Interviewer: What is the target?

Designer: It is the DNA-processing protein DprA from Enterobacteriaceae, possibly just one domain of it. The site combines several helices, a strand and neighboring loops. Every structure and binding effect here is computed by a prediction model, with no laboratory measurement behind it.

Interviewer: The target sequence is: MTQIEIWLRLAQVNELYGDEMVRIAHWLNTQPSISNAVLLQAGFSPRQARRFLTFSDLTLEKTLRWLEQPNHHFVVADSEHYPPQLRAIEDYPGVLFVAGNPACLRSFQVAVVGSSQ

The starting nanobody, numbered sequentially along its chain, is: QVKLEESGGGLVQAGGSLRLSCAASERISLSKNMAWFRQAPGAEREFVAVIGWGIDLTYYADSVKGRFTISRDNAKVTVYLQMNNLKREDTAVYFCAVVSWINYLTKRADVDYWGQGTQVTVSS

The predicted pose of the binder on its target:
């Protein structure tokens, strides 16, 4: 499973934000495959694990098509471009869909057009 | 088949800098990553840095953190490695790779394509 798919699936999981999402993203990245058992070990409820596993391939395809456009970026909480002021909020979103220069996110002068967080 | 062409290697004094480039012969899927690996004589090939081709994310080997910077230009289908404050231990053949998956903790990778490599030699 690719990193972009891991973060997209995590963004669909209910009540998963902030440092907990980041910790789980790091854990899942260490796994050669992501099963229901792995998700429960990460601390998911059965419902959260089902939400992750039933992720739509259509959603991935739409995201990849959106990213093909100039100046569209998929910024995750681990990114050096993630806004520091936003990262300081307890329930910060794990992913951002950015239209514009990601280097400008530090000033909050770039339009964020993502909808999942 | 994707072909990867590395350039920018050479001989440099310790403390110096080099910039490597790797151009791909065709478009890379945004679900992929591009990475740099290196191999010193008599050693196993080791991870150096990775950048998401669609995801805005980078990771570095501990030995190069703060000295090396990976970057990309999707329009040119090119990945770069800026290497600053070079040390004798950085002497190796550097390989560009297209990677479908990489474990950012263990640096194990599922590599789709390798470049031929470019020599970097750091003299004392």
């Amino acid at each position: 499973m690719t990193q972009i798919e891991i973060w997209l699936r995590l963004a669909q999981v209910n009540e998963l934000y902030g440092d907990e999402m980041v910790r789980i993203a790091h854990w899942l990245n260490t796994q050669p495959s992501i099963s229901n058992a792995v998700l429960l070990q990460a601390g998911f409820s059965p419902r959260q694990a089902r939400r992750f596993l039933t992720f739509s391939d259509l959603t991935l395809e739409k995201t990849l098509r959106w990213l093909e456009q100039p100046n569209h970026h998929f910024v995750v909480a681990d990114s050096e471009h993630y806004p520091p002021q936003l990262r300081a909020i307890e329930d910060y979103p794990g992913v951002l869909f950015v239209a514009g220069n990601p280097a400008c996110l530090r000033s909050f002068q770039v339009a964020v057009v993502g909808s999942s967080q | 088949q994707v072909k990867l062409e590395e350039s920018g290697g050479g001989l440099v004094q310790a403390g110096g800098s080099l910039r490597l480039s790797c151009a791909a012969s065709e478009r890379i899927s945004l679900s992929k990553n591009m990475a740099w690996f290196r191999q010193a004589p008599g050693a196993e090939r080791e991870f150096v840095a990775v950048i998401g081709w669609g995801i805005d994310l980078t990771y570095y080997a501990d030995s190069v953190k703060g000295r090396f910077t990976i970057s990309r230009d999707n329009a040119k289908v090119t990945v770069y490695l800026q290497m600053n404050n070079l040390k004798r231990e950085d002497t190796a053949v550097y390989f560009c790779a297209v990677v479908s998956w990489i474990n950012y903790l263990t640096k194990r990778a599922d590599v789709d394509y390798w470049g031929q490599g470019t020599q970097v030699t750091v003299s004392s």

How do they meet?

Designer: In the binder's CDR1 loop, Leu30 and Ser31 rest on a target helix. In CDR2, Ile55, Asp56 and Leu57 lie against the strand running from target Phe74 to Val76, and Tyr59 hydrogen-bonds to target Asp78. CDR3 residues 102 to 105 gather around target Asn29 and Thr30. Each candidate is an edited copy of the incumbent, the best binder so far, and is compared with it.

Interviewer: What happens with Ser31 to Lys and Gly54 to Val?

Designer: The candidate ranks far worse. Ser31 normally touches target Leu64, while Gly54 grazes target Leu67 and Phe74. Larger side chains may crowd this area, but there is no reliable pose to confirm it.

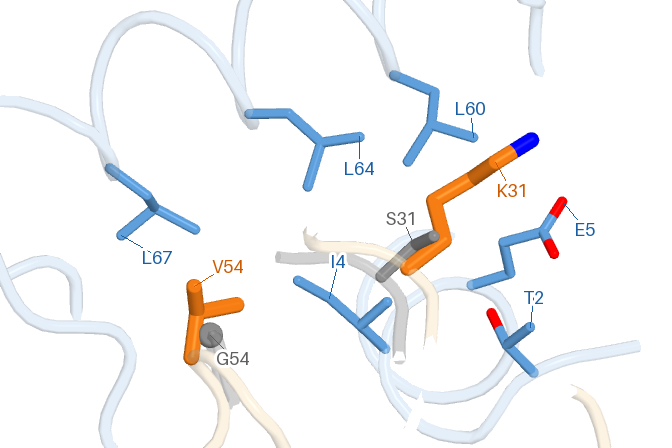
Ser31 to Lys and Gly54 to Val, with old side chains gray, new ones orange, and target residues including Leu64 and Leu67 blue. Each close-up shows one of several predicted models, with close polar atoms joined by dashes; the text follows the consensus of the predictions, so the two can differ.

Interviewer: And Ser31 to Asn with Leu105 to Val?

Designer: Predicted affinity rises, and this becomes the incumbent. Asn31 keeps the contact with target Leu64 and adds packing and a hydrogen bond to target Thr2. Val105 sits on target Thr30, as leucine does. The amide's longer reach may explain the gain, though the edits are not separated.

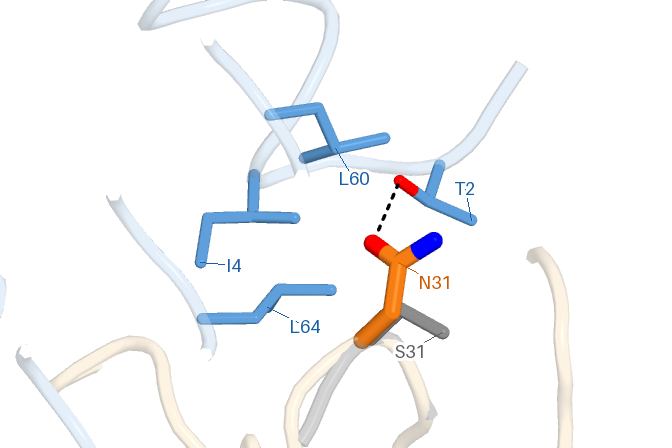
Ser31 to Asn beside target Thr2 and Leu64.

Interviewer: What about Leu57 to Tyr, with Val105 back to Leu?

Designer: It ranks far worse. Leu57 lies against target Val76 and Asp78, whereas tyrosine keeps only Asp78. Position 105 touches target Thr30 either way, so the lost hydrophobic contact with Val76 is the likelier cause.

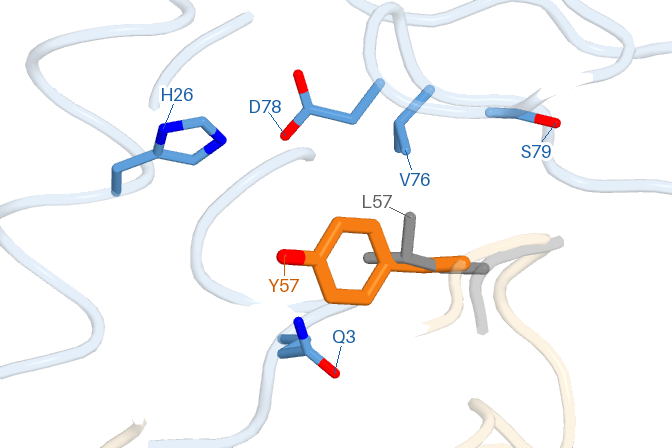
Leu57 to Tyr near target Val76 and Asp78.

Interviewer: How do Ile55 to Gly and Ile102 to Leu fare?

Designer: They are predicted to be very damaging, leaving no dependable pose. In the incumbent, Ile55 nestles among target Gln3, Ile4, Phe74 and Val76, and glycine has no side chain to fill that space. Ile102 bonds to target Asn29 through its backbone, which leucine could presumably also do.

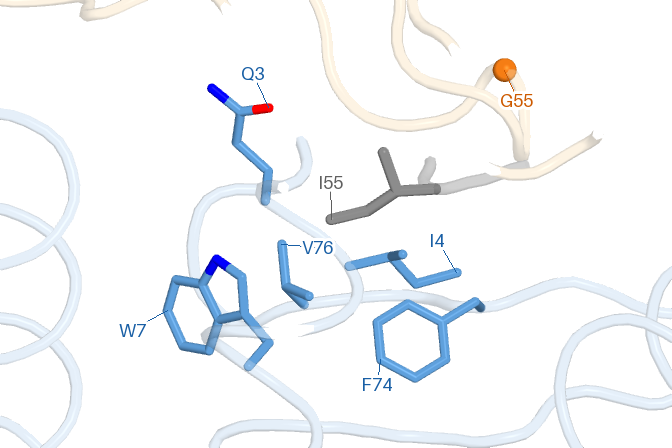
Ile55 to Gly, overlaid on the incumbent's pose, among target Ile4, Phe74 and Val76.

Interviewer: Suppose we change Leu30 to Thr and Asn31 to Gly?

Designer: Predicted affinity falls sharply. Leu30 contacts target Leu67 and Glu68, while Thr30 contacts Leu64 and Leu67. Gly31 loses the hydrogen bond to target Thr2 and only brushes the surface. The smaller pair probably covers these hydrophobic residues less well.

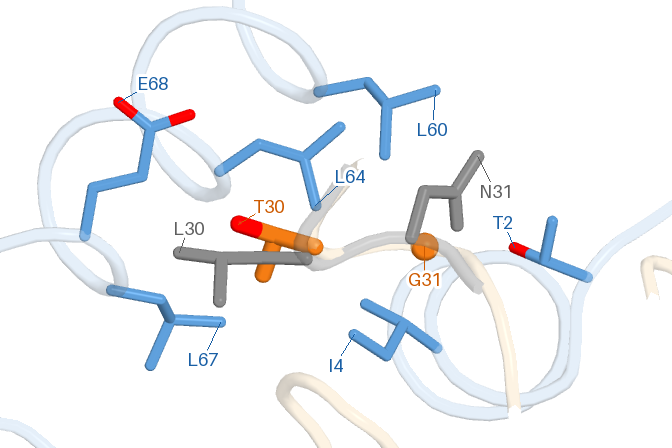
Leu30 to Thr and Asn31 to Gly, with target Thr2, Leu64, Leu67 and Glu68.

Interviewer: What of Arg27 to Met and Asn31 to Leu?

Designer: That candidate ranks better, so both edits join Val105 in the new incumbent. Position 27 has no lasting target contact before or after. Leu31 gives up target Thr2, including the hydrogen bond, but stays on target Leu64. Leucine may suit that nonpolar neighbor better, although an indirect contribution from Met27 is possible.

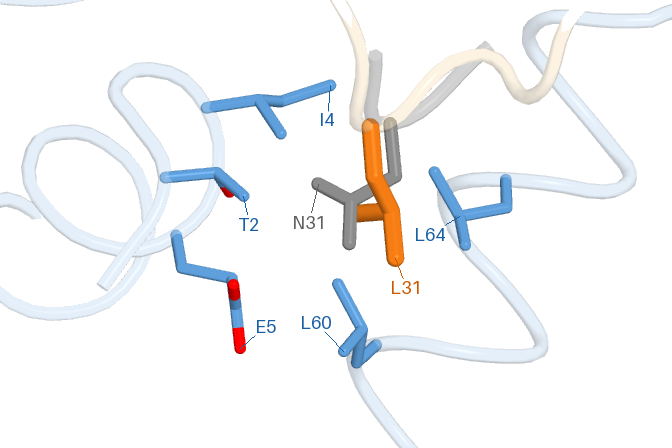
Asn31 to Leu near target Thr2, Ile4 and Leu64.

Interviewer: What follows from Leu57 to Phe and Asn103 to Phe?

Designer: The pair is computed to be strongly unfavorable. It replaces the residues touching target Val76 and Asp78, and target Thr30, respectively. Rigid rings may fit poorly at either spot, but the binder's placement is too uncertain to tell.

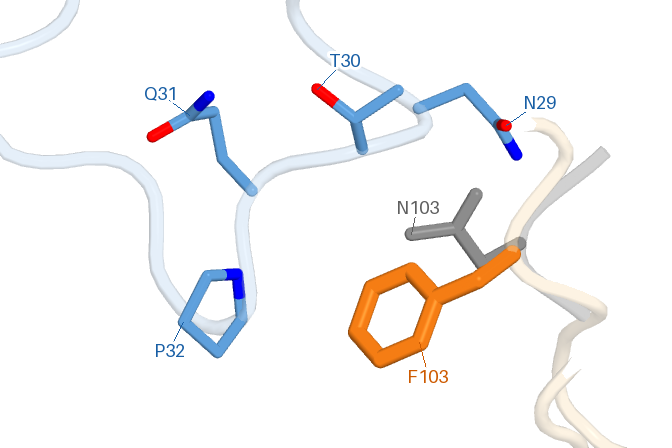
Asn103 to Phe, overlaid on the incumbent's pose, beside target Asn29 and Thr30.

Interviewer: And Leu57 to Asp with Ser100 to Thr?

Designer: Predicted affinity falls steeply, and no clear pose emerges. Aspartate would replace leucine's nonpolar contact with target Val76 and put a negative charge beside target Asp78, plausibly causing repulsion. Ser100 only skims target Thr2, and its edit's share is unknown.

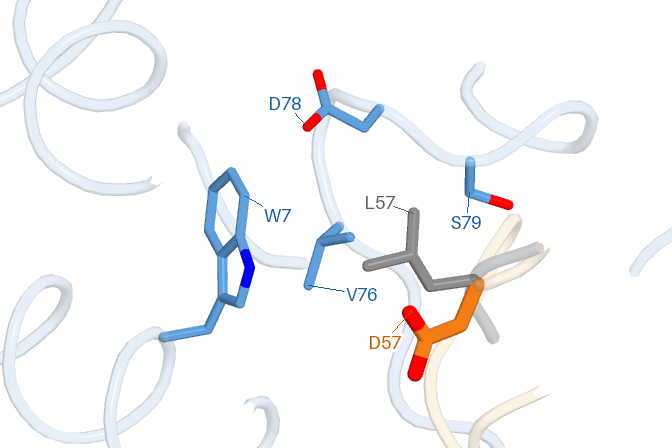
Leu57 to Asp, overlaid on the incumbent's pose, near target Val76 and Asp78.

Interviewer: How about Leu30 to Ile and Leu57 to Tyr?

Designer: This ranks far worse and cannot be placed reliably. Leu30 now spans target Leu64, Leu67 and Glu68, and isoleucine, branching closer to the backbone, may not follow that surface. Tyr57 is also suspect, given its earlier loss of target Val76.

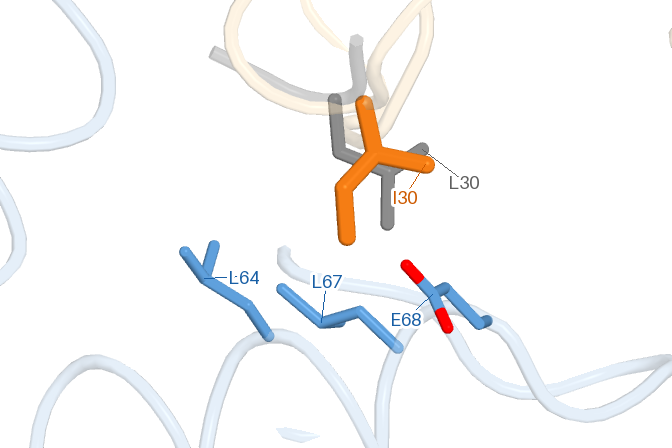
Leu30 to Ile against target Leu64, Leu67 and Glu68.

Interviewer: What do Ile55 to Val and Tyr104 to Arg do?

Designer: Together they are predicted to be highly damaging. In this incumbent, Ile55 reaches target Gln3, Ile4, Trp7, Phe74 and Val76, while Tyr104 lies on target Gln3 and Asn29. Shortening one and replacing the other's ring could loosen both patches, but the new contacts are unresolved.

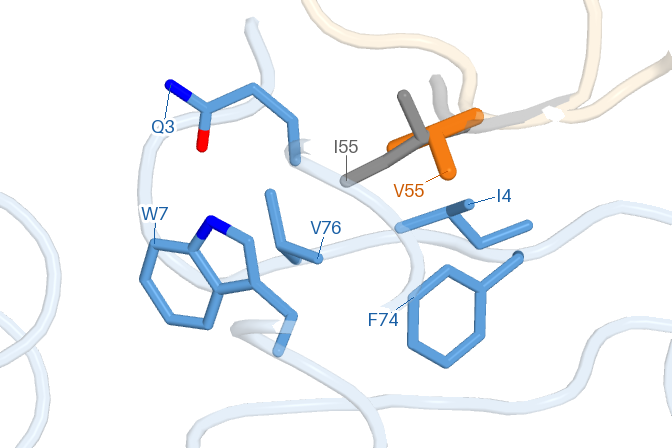
Ile55 to Val, overlaid on the incumbent's pose, with target Ile4, Trp7 and Phe74.

Interviewer: And if Ile55 to Val comes with Arg108 to Lys?

Designer: It also ranks far worse. Val55 retains target Phe74 and Val76 but loses Gln3, Ile4 and Trp7. Position 108 makes no persistent contact in either form. This suggests that isoleucine's one extra carbon lets it bridge the target's strand and its first helix.

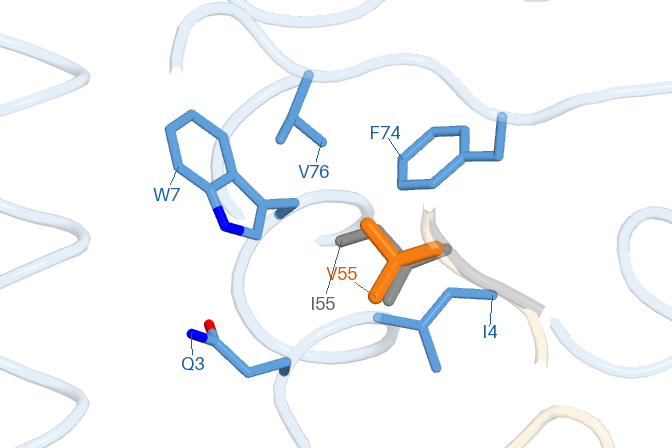
Ile55 to Val among target Gln3, Ile4, Trp7, Phe74 and Val76.

Interviewer: What about Leu30 to Ile and Leu31 to Ile?

Designer: Predicted affinity falls a long way, with no trustworthy pose. Both leucines rest on the helix carrying target Leu64. Isoleucine has the same size and similar hydrophobicity, so shape or backbone preference probably matters at one position or both.

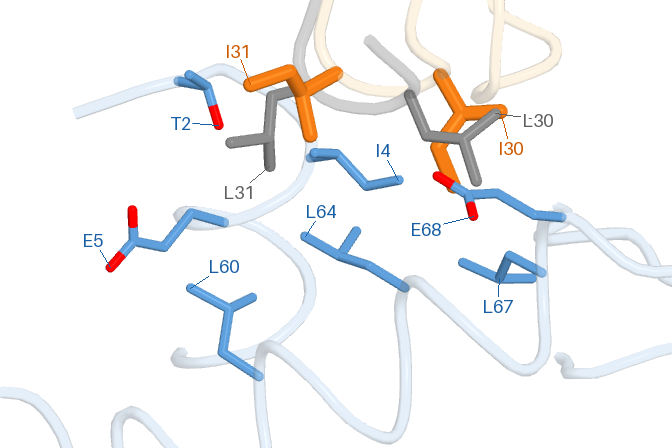
Leu30 to Ile and Leu31 to Ile beside target Leu64, Leu67 and Glu68.

Interviewer: How does Ile55 to Arg with Tyr104 to Glu compare?

Designer: It is computed to be very unfavorable, and its placement is uncertain. Arginine would bring a charge into the largely nonpolar patch around target Phe74 and Val76, where shedding water is likely costly. Glutamate also removes the ring at a position that contacts target Gln3 and Asn29.

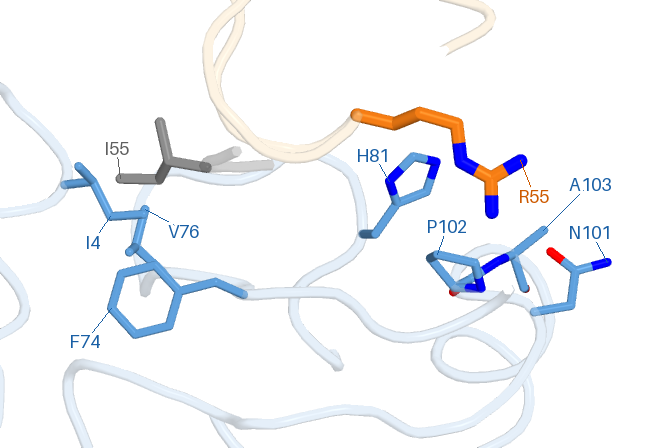
Ile55 to Arg, overlaid on the incumbent's pose, near target Phe74, Val76 and His81.

Interviewer: And Gly54 to Ala with Ile55 to Ala?

Designer: The candidate ranks far worse, without a settled pose. Ala55 is probably too short to link target Trp7 and Phe74 as isoleucine does. Gly54 lightly touches target Ile4, Leu67 and Phe74, so a methyl there might crowd them or strain the loop.

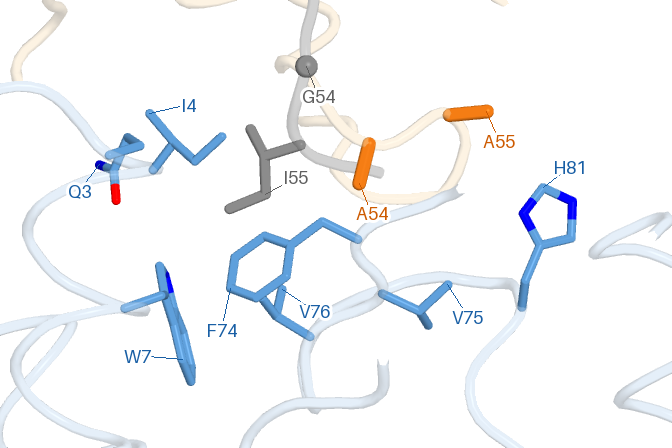
Gly54 to Ala and Ile55 to Ala, overlaid on the incumbent's pose, with target Ile4, Trp7 and Phe74.

Interviewer: What comes of Leu31 to Phe and Leu57 to Asp?

Designer: Predicted affinity falls heavily. With no credible pose, the reasons are inferences: Asp57 would again face target Asp78, and phenylalanine may be too bulky for leucine's place on target Leu64.

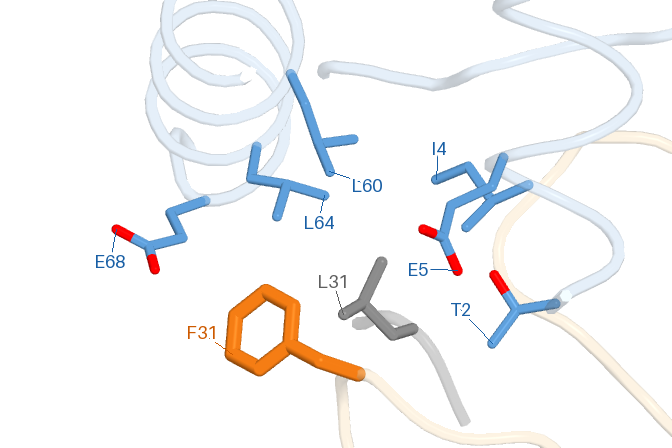
Leu31 to Phe, overlaid on the incumbent's pose, near target Leu60 and Leu64.

Interviewer: How about Ile102 to Leu and Tyr104 to Lys?

Designer: It ranks worse. Both positions keep their backbone hydrogen bonds to target Asn29, and Lys104 still lies against that residue, but loses target Gln3. Binder Trp101 gains contacts with target Gln31 and Pro32. The preserved bonds may limit the cost, while the lost Gln3 contact may explain the decline.

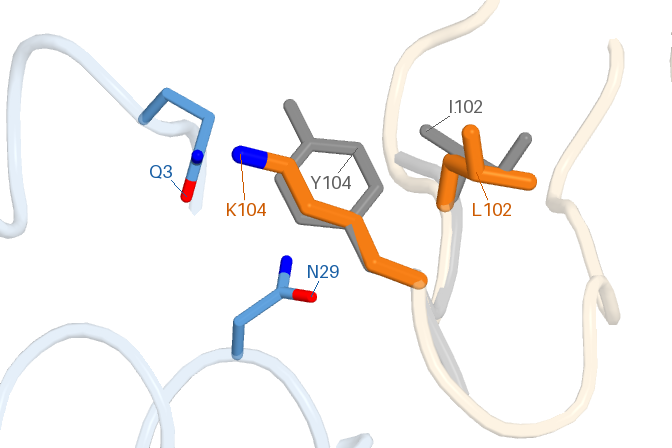
Ile102 to Leu and Tyr104 to Lys beside target Gln3 and Asn29.

Interviewer: What happens with Leu30 to Ile and Asp56 to Glu?

Designer: The combination is predicted to be severely damaging and yields no reliable pose. Asp56 pairs backbone to backbone with target Phe74, touches target Val75, and hydrogen-bonds to target Ser79 and His81. Glutamate's extra carbon could misalign this network. However, Ile30 appears in other poorly ranked candidates, so Glu56 cannot take the blame alone.

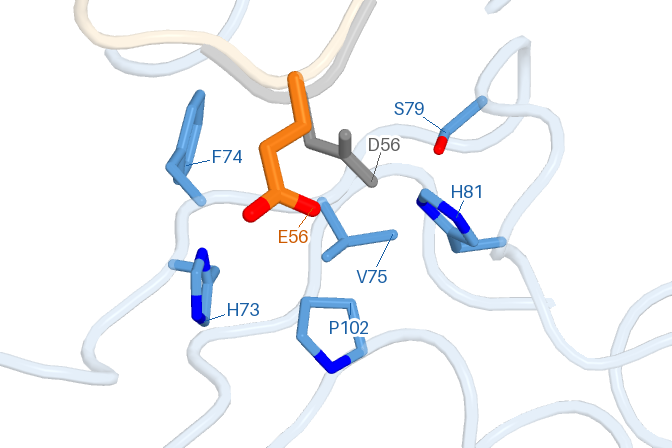
Asp56 to Glu, overlaid on the incumbent's pose, with target Phe74, Ser79 and His81.

Interviewer: And Leu31 to Met with Asn103 to Tyr?

Designer: That ranks far worse. Leu31 touches target Leu64, and Asn103 touches target Thr30. As with Phe103, a large ring might not fit, but no dependable contacts are available to explain the result.

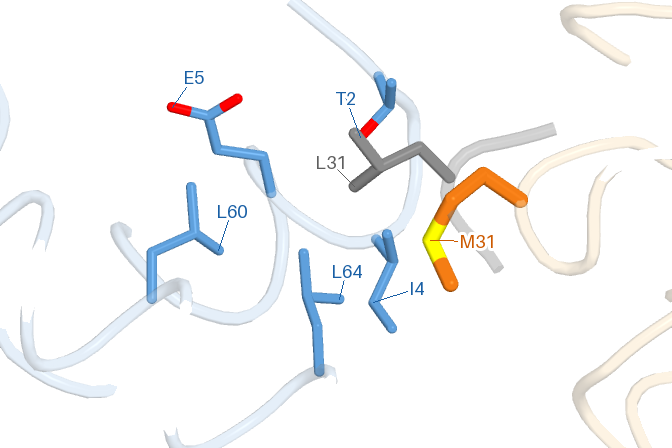
Leu31 to Met near target Ile4, Leu60 and Leu64.

Interviewer: Which design is best overall?

Designer: The incumbent carrying Arg27 to Met, Ser31 to Leu and Leu105 to Val. It ranks far better than the start, and its interface is confidently predicted, including a hydrogen bond from binder Trp101 to the backbone of target Asn29.

Its sequence is: QVKLEESGGGLVQAGGSLRLSCAASEMISLLKNMAWFRQAPGAEREFVAVIGWGIDLTYYADSVKGRFTISRDNAKVTVYLQMNNLKREDTAVYFCAVVSWINYVTKRADVDYWGQGTQVTVSS

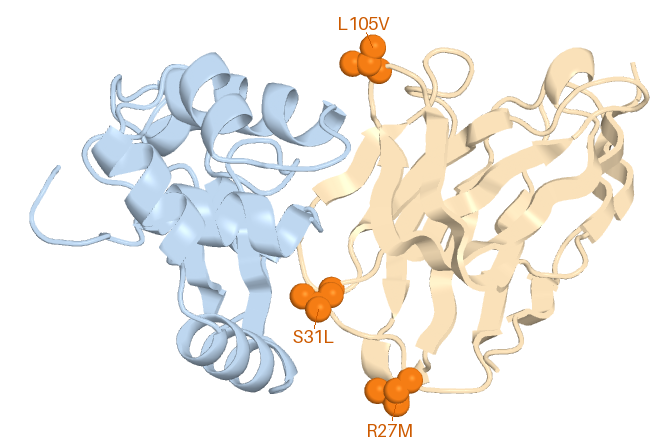
The final complex, with the target pale blue, the binder pale orange, and side chains that differ from the start as orange spheres.

Interviewer: What does this target want from a binder?

Designer: Because the edits come in pairs, individual preferences are inferred. In CDR2, the predictions favor Ile55 bridging the target's first helix and strand, Asp56 bonding to target Ser79 and His81, and Leu57 covering target Val76, with glycine kept at 54. In CDR1 they favor leucines at 30 and 31 against the helix around target Leu64. In CDR3 they favor backbone hydrogen bonds to target Asn29, Tyr104 against target Gln3, and compact Asn103 and Val105 on target Thr30.

They argue against shortening or charging binder position 55, acidic or aromatic side chains at 57, rings at 103, and charges at 104. Even conservative edits such as Ile55 to Val or Leu30 to Ile appear only in candidates that rank far worse, so the predictions favor matching side-chain shape as well as hydrophobicity.